# Side-chain changes in a nanobody against a bacterial MmcQ/YjbR protein

The target was a bacterial DNA-binding protein of the MmcQ/YjbR family.

Target sequence: MNLAQLRNYFTTKAGSFEDFPFDETTMVIKIQNKMFALIALEKDPLEISLKCDPYLAESFRTQYKAVSAGYHLNKRHWNSIVLDGSIPNKVVLEMIDHSYQLVFDKLTKKNKAEIEKLIEE

Starting nanobody, numbered sequentially along the chain: QVQLVESGGGLVQAGGSLRLSCAASGSVSSIMIGGWYRQAPGKQRELVAAIFLSGFILYADSVKGRFTLSRDNAKNTVYLQMNSLKPEDTAVYYCNVYYKGDYWGQGTQVTVSS

Modelled complex:
Amino acid sequence: MNLAQLRNYFTTKAGSFEDFPFDETTMVIKIQNKMFALIALEKDPLEISLKCDPYLAESFRTQYKAVSAGYHLNKRHWNSIVLDGSIPNKVVLEMIDHSYQLVFDKLTKKNKAEIEKLIEE
Amino acid sequence: QVQLVESGGGLVQAGGSLRLSCAASGSVSSIMIGGWYRQAPGKQRELVAAIFLSGFILYADSVKGRFTLSRDNAKNTVYLQMNSLKPEDTAVYYCNVYYKGDYWGQGTQVTVSS
Repeated sequence: MNLAQLRNYFTTKAGSFEDFPFDETTMVIKIQNKMFALIALEKDPLEISLKCDPYLAESFRTQYKAVSAGYHLNKRHWNSIVLDGSIPNKVVLEMIDHSYQLVFDKLTKKNKAEIEKLIEE
Repeated sequence: QVQLVESGGGLVQAGGSLRLSCAASGSVSSIMIGGWYRQAPGKQRELVAAIFLSGFILYADSVKGRFTLSRDNAKNTVYLQMNSLKPEDTAVYYCNVYYKGDYWGQGTQVTVSS
């Protein structure tokens, strides 16, 4: 999976946008000022960091060599995934959807409503 | 609020089968993630299997090929079919559902005798 495919998939996540809050080589995908994906643009293969339920995060790490803990993020709640082709694209998309949903569900009622309006339009 | 009703645990001989059921009720329209965790005496709680809304299923390596997770979205129910049971499968099994937050069942004992 390449950067163009990732960016295209992120456009399907209502309210998502790109930002560079840390540096020029870490692309962060946000909703309502909350991050749900980080992409290390200088890495080849690309590396994406995603939020994950702690128990599921451990299971993903056990089953996929390319999955490791997201060190400098909220320690137990983030995975880093090397996009080297060893993980099926379907599974990567599931991980993205999971991260989006976890972050979305923690938004305020007002902020959720703003995003839901975008879906209706 | 979501309430979970677990059933299907018990005592079984090694090589036998059990089917666990977890029905979610209350203020819930559709489970985003449903699954089962287990905790044996003196051990940490571990994932057994989780099913996502898309139908993707993540199994623990120790149960692959023996356990099958499924869901009935109309009933907001998650099922765990446990075949070829081993004494090492003895644990309290907890249903977990994610629907705008995590919900946990009270646990059901599964005991596999040798």

All structures and effects on binding were computed, not measured.

## Trial 1. Ser54Asn

Ser54Asn, in CDR2, ranked worse than the starting design, which remained the incumbent. Both side chains hydrogen-bonded to the target's Glu94, but with asparagine the nanobody's Phe52 and Phe56 lost contact with target Phe60. The larger amide may have kept its bond at the cost of the neighbouring aromatic packing.

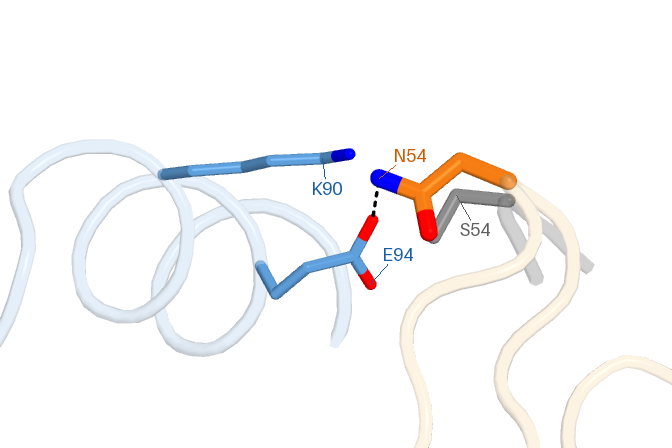
Ser54Asn beside Lys90 and Glu94, with the old side chain in gray, the new one in orange and target residues in blue. These views use one predicted model apiece and draw its polar contacts as dashes; the description keeps to bonds found in a majority of the models.

## Trial 2. Ser54Thr

Ser54Thr was predicted to be neutral and was not kept. Threonine preserved the hydrogen bond to target Glu94 and also rested against that residue. A small hydroxyl side chain apparently suited the site, with or without an extra methyl group.

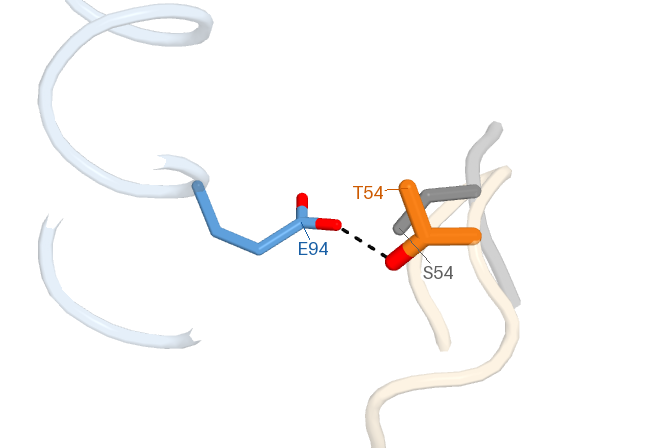
Ser54Thr with target Glu94.

## Trial 3. Tyr98Val

Tyr98Val, in CDR3, ranked level with the incumbent and was set aside. Tyrosine had lain against target Leu102 and Asp105, hydrogen-bonding to the latter, whereas valine only grazed Gln101. The tyrosine's contacts therefore seemed to contribute little on balance.

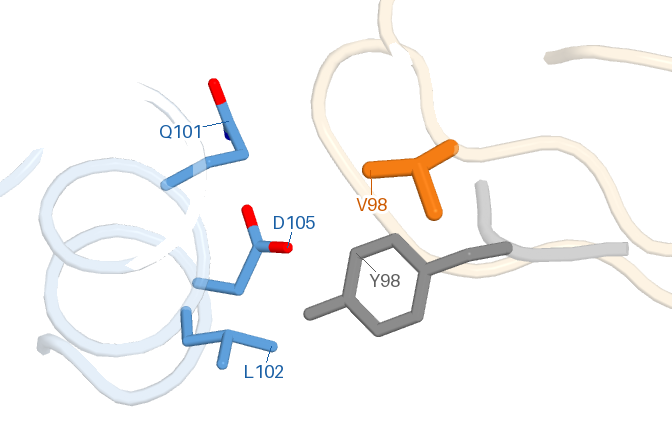
Tyr98Val with target Gln101, Leu102 and Asp105.

## Trial 4. Lys100Arg

Lys100Arg, also in CDR3, came out ahead in the prediction and became the incumbent. Lysine had brushed target Asp105, and arginine made similarly light contact with both Asp105 and Gln101. Elsewhere, the backbone of nanobody Gly101 gained a hydrogen bond to Asp105, and Ser54 settled against target Glu94. The benefit may thus have been indirect, arising from better seating of the loops.

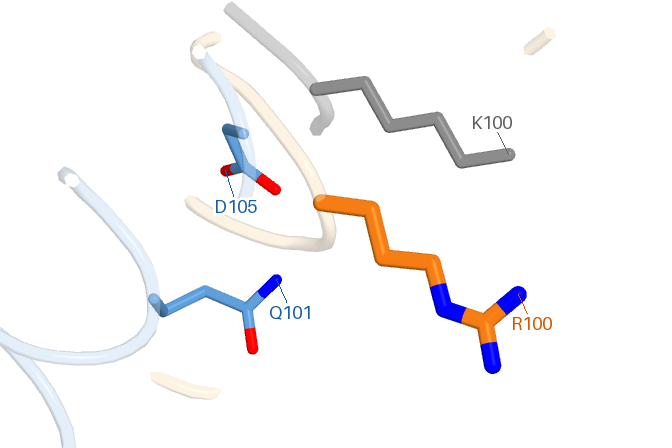
Lys100Arg with target Gln101 and Asp105.

## Trial 5. Phe52Ile

Phe52Ile, in CDR2, brought a large predicted loss and was discarded. The phenyl ring had lain against target Phe60 and Glu94; with isoleucine, the complex could not be modelled reliably. A shorter, branched side chain probably could not replace the ring's broad face, despite being hydrophobic.

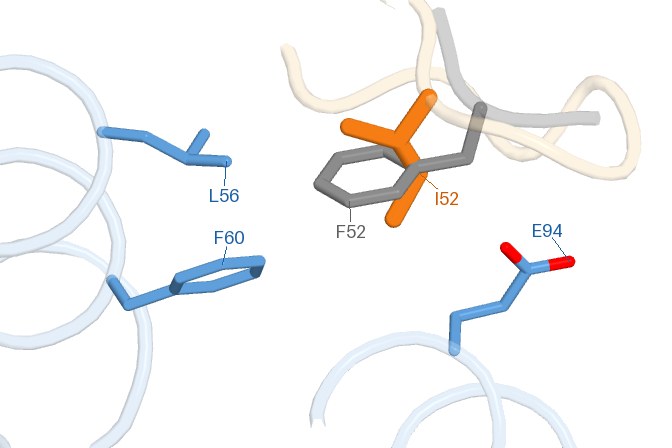
Phe52Ile with target Leu56, Phe60 and Glu94.

## Trial 6. Met32Phe/Arg100Leu

Met32Phe/Arg100Leu ranked worse, and the incumbent stood. In CDR1, methionine had contacted target Asp97 and Gln101, but phenylalanine retained only Gln101. Leu100 merely skimmed target Asp105. In CDR2, Ser54 lost its backbone hydrogen bond to target Glu94, and Phe56 parted from target Phe60. Added hydrophobicity may have suited this polar patch poorly, but neither change could be blamed individually.

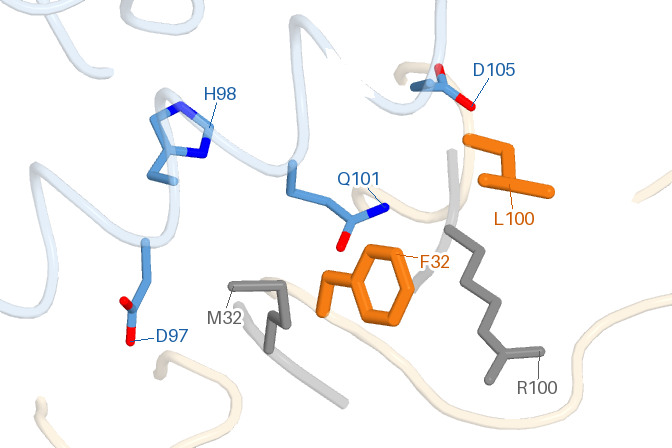
Met32Phe/Arg100Leu with target Asp97, His98, Gln101 and Asp105.

## Trial 7. Tyr98Arg

Tyr98Arg was predicted to be beneficial and was carried forward. Tyrosine had contacted target Gln101, Leu102 and Asp105. Arginine instead lay against target His98 and Asp53, forming a salt bridge with the aspartate. Pairing with this carboxylate plausibly supplied what neither tyrosine nor valine could, even though framework Lys64 lost its hydrogen bond to target Gln63.

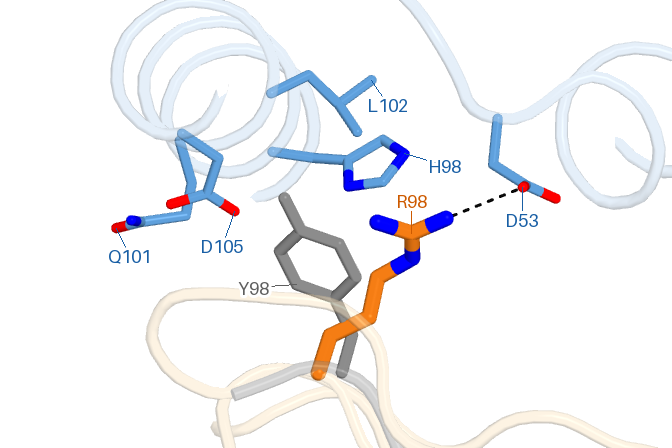
Tyr98Arg with target Asp53, His98, Gln101, Leu102 and Asp105.

## Trial 8. Ser29Thr

Ser29Thr, in CDR1, left the ranking essentially unchanged and was not adopted. Neither residue made lasting contact with the target, so the added methyl group presumably had nothing to engage.

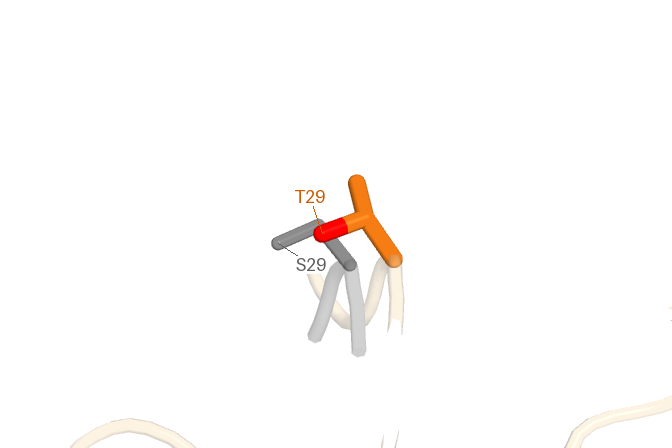
Ser29Thr, with no target residue near enough to be drawn.

## Trial 9. Ser54Ile

Ser54Ile came out behind in the prediction and was dropped. Isoleucine kept serine's contacts with target Lys90 and Glu94, retained the backbone hydrogen bond to Glu94 and additionally reached Val91. It could not, however, make the side-chain hydrogen bond. Together with the asparagine and threonine results, this suggested a need for a donor that was also compact.

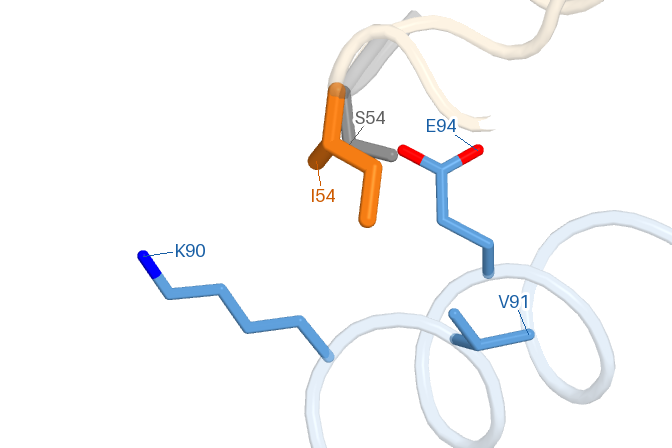
Ser54Ile with target Lys90, Val91 and Glu94.

## Trial 10. Leu58Phe

Leu58Phe, in CDR2, ranked far worse and was rejected. Leucine had nestled against target Phe60, whereas the ring met Ser59 and Gln63 instead. Framework Leu47 also lost contact with target Leu56. The bulkier side chain seemed not to fit the space that leucine had filled.

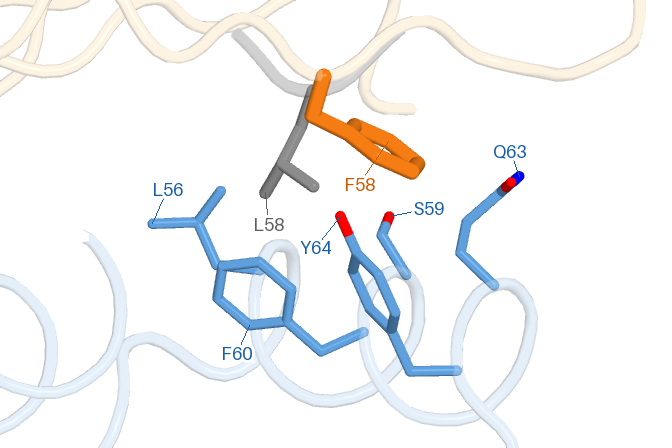
Leu58Phe with target Leu56, Ser59, Phe60, Gln63 and Tyr64.

## Trial 11. Leu53Met/Phe56Ser

Leu53Met/Phe56Ser was predicted to be strongly deleterious, leaving the incumbent in place. Both changes lay in CDR2. The backbone hydrogen bond from position 53 to target Glu94 gave way to a glancing contact. Phe56 had covered target Phe60, Tyr64 and Val91, while serine only brushed Lys90 and Glu94. Uncovering that hydrophobic patch was a plausible cause, although the two changes were not tested separately.

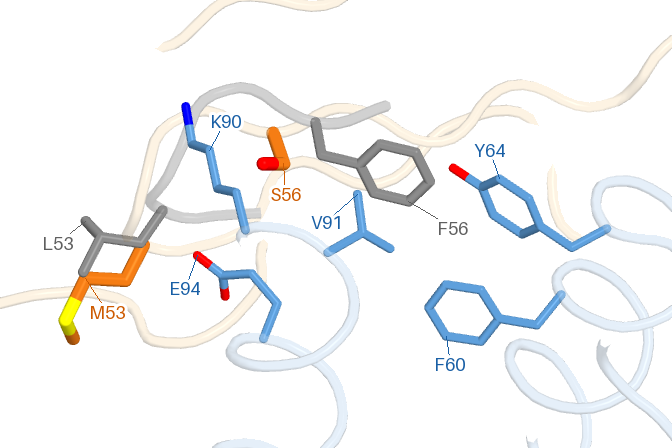
Leu53Met/Phe56Ser with target Phe60, Tyr64, Lys90, Val91 and Glu94.

## Trial 12. Phe52Tyr/Leu58Tyr

Phe52Tyr/Leu58Tyr fell far behind in the prediction and was not retained. Both original side chains had contacted target Phe60, and Phe52 had also met Glu94. The variant yielded no dependable binding geometry, so this trial alone could not show whether one tyrosine or both were responsible.

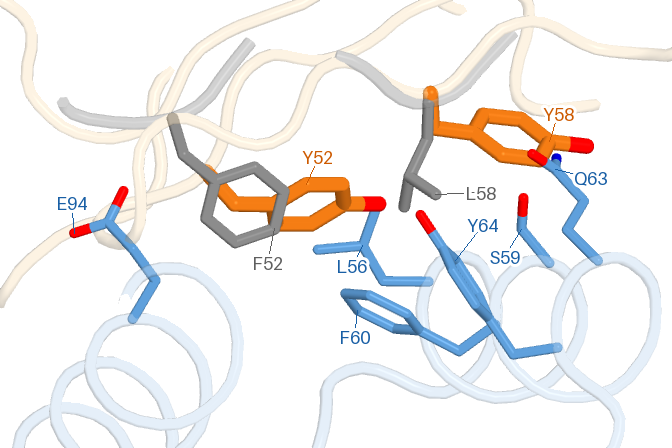
Phe52Tyr/Leu58Tyr laid onto the incumbent's pose, with target Leu56, Ser59, Phe60, Gln63, Tyr64 and Glu94.

## Trial 13. Leu58Asn

A large predicted loss followed Leu58Asn, which was discarded. Asparagine hydrogen-bonded to target Ser59 but gave up leucine's contact with Phe60, and nanobody Leu47 again separated from target Leu56. Since asparagine is close to leucine in size, nonpolar character appeared to matter here as well as fit.

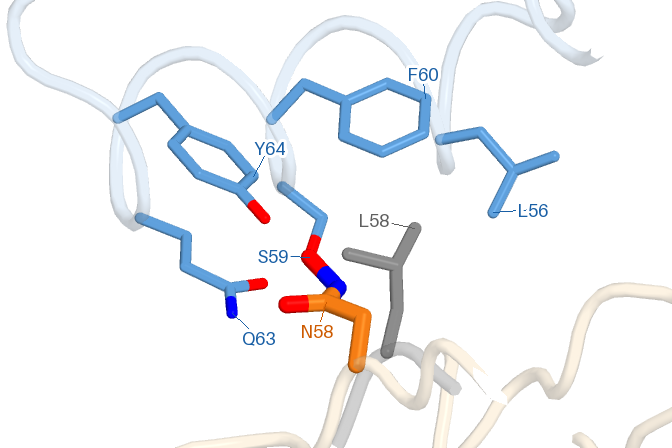
Leu58Asn with target Leu56, Ser59, Phe60, Gln63 and Tyr64.

## Trial 14. Phe52Tyr/Gly101Asp

Phe52Tyr/Gly101Asp ranked about the same as the incumbent, which was kept. Tyrosine preserved the ring's contacts with target Phe60 and Glu94. In CDR3, the aspartate forfeited glycine's backbone hydrogen bond to target Asp105 and placed a like charge nearby, while Arg100 gained a backbone hydrogen bond to target Gln101. Position 52 appeared to accept either aromatic ring, though opposing effects could have cancelled.

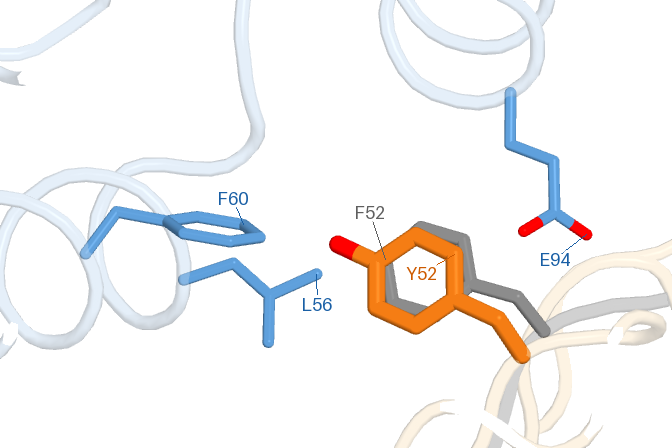
Phe52Tyr with target Leu56, Phe60 and Glu94.

## Trial 15. Leu58Tyr

On its own, Leu58Tyr ranked far worse and was rejected. Where leucine had rested against target Phe60, tyrosine left the nanobody without a reliable placement. Like phenylalanine, it was probably too bulky, and this change alone was enough to account for the loss in trial 12.

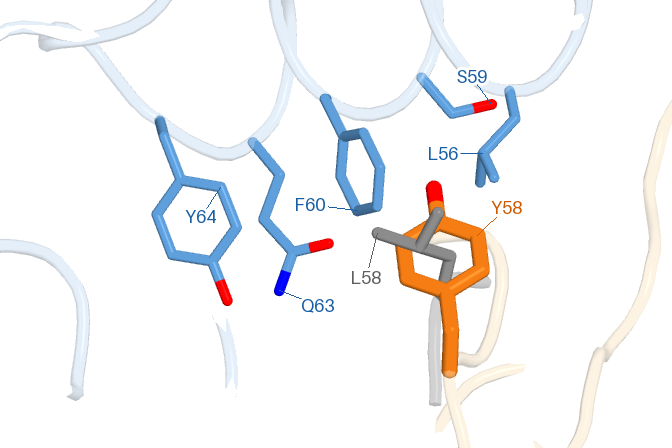
Leu58Tyr with target Leu56, Ser59, Phe60, Gln63 and Tyr64.

## Trial 16. Leu58Asp

Leu58Asp was predicted to be highly deleterious, and leucine stayed. No trustworthy model of the complex emerged. A carboxylate is costly to strip of water and would presumably be a poor substitute for leucine beside the nonpolar ring of target Phe60.

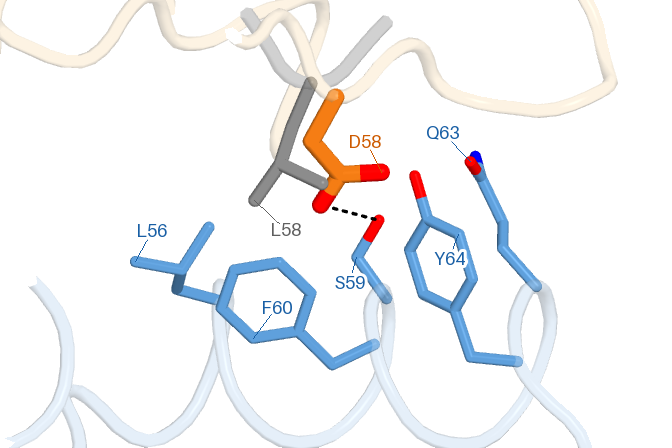
Leu58Asp with target Leu56, Ser59, Phe60, Gln63 and Tyr64.

## Trial 17. Ser30Asn/Arg98Lys

Ser30Asn/Arg98Lys gave a predicted gain and became the incumbent. Position 30, in CDR1, had no persistent target contact before or after. Lysine kept arginine's contacts with target Asp53 and His98, including the salt bridge, while nanobody Asp102 came close to the like-charged Asp53. The contacts did not explain the gain, and neither change could be credited alone.

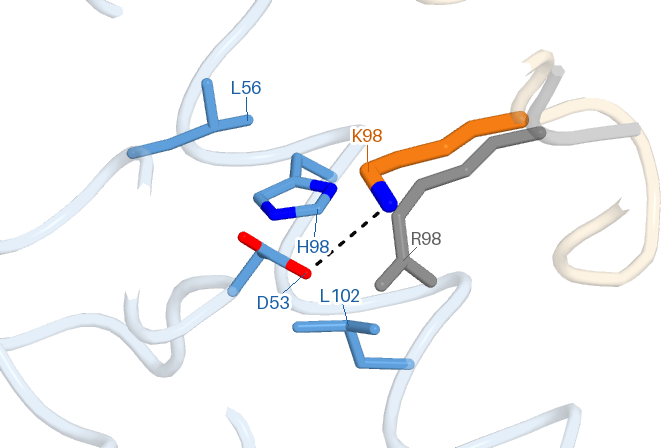
Arg98Lys with target Asp53, Leu56, His98 and Leu102.

## The resulting design

The best design carried Ser30Asn/Tyr98Lys/Lys100Arg. It ranked far better than the start, and its interface was predicted with confidence.

Final sequence: QVQLVESGGGLVQAGGSLRLSCAASGSVSNIMIGGWYRQAPGKQRELVAAIFLSGFILYADSVKGRFTLSRDNAKNTVYLQMNSLKPEDTAVYYCNVKYRGDYWGQGTQVTVSS

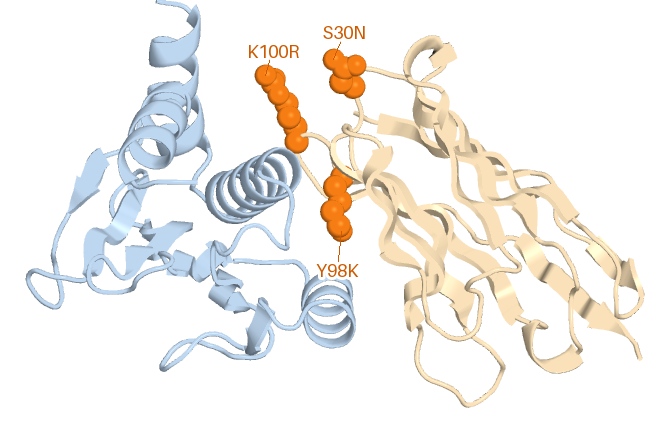
The final complex, with the target in pale blue, the nanobody in pale orange and the side chains that differ from the start as orange spheres.

## What the predictions favored

The predictions favored a close hydrophobic fit between CDR2 and the helical surface around target Phe60. This meant an aromatic ring at nanobody position 52 and leucine at 58, where aromatic, amide and acidic replacements all brought large predicted losses. Phe56 covered target Phe60, Tyr64 and Val91 and appeared worth keeping, although it was only changed as part of a pair. Nanobody Ile33, Tyr37 and Leu47 extended the packing to target Tyr55, Leu56 and His98, but were never varied.

Beside this patch, target Glu94 was best served by serine or threonine at position 54, supported by backbone hydrogen bonds from positions 53 and 54. In CDR3, the predictions favored lysine or arginine at 98, paired with target Asp53, and arginine at 100, near target Gln101 and Asp105.

The changes to avoid were those that removed the ring at 52, replaced Leu58 or put a larger residue without a hydroxyl at 54. New polar contacts did not make up for disturbed packing around target Phe60.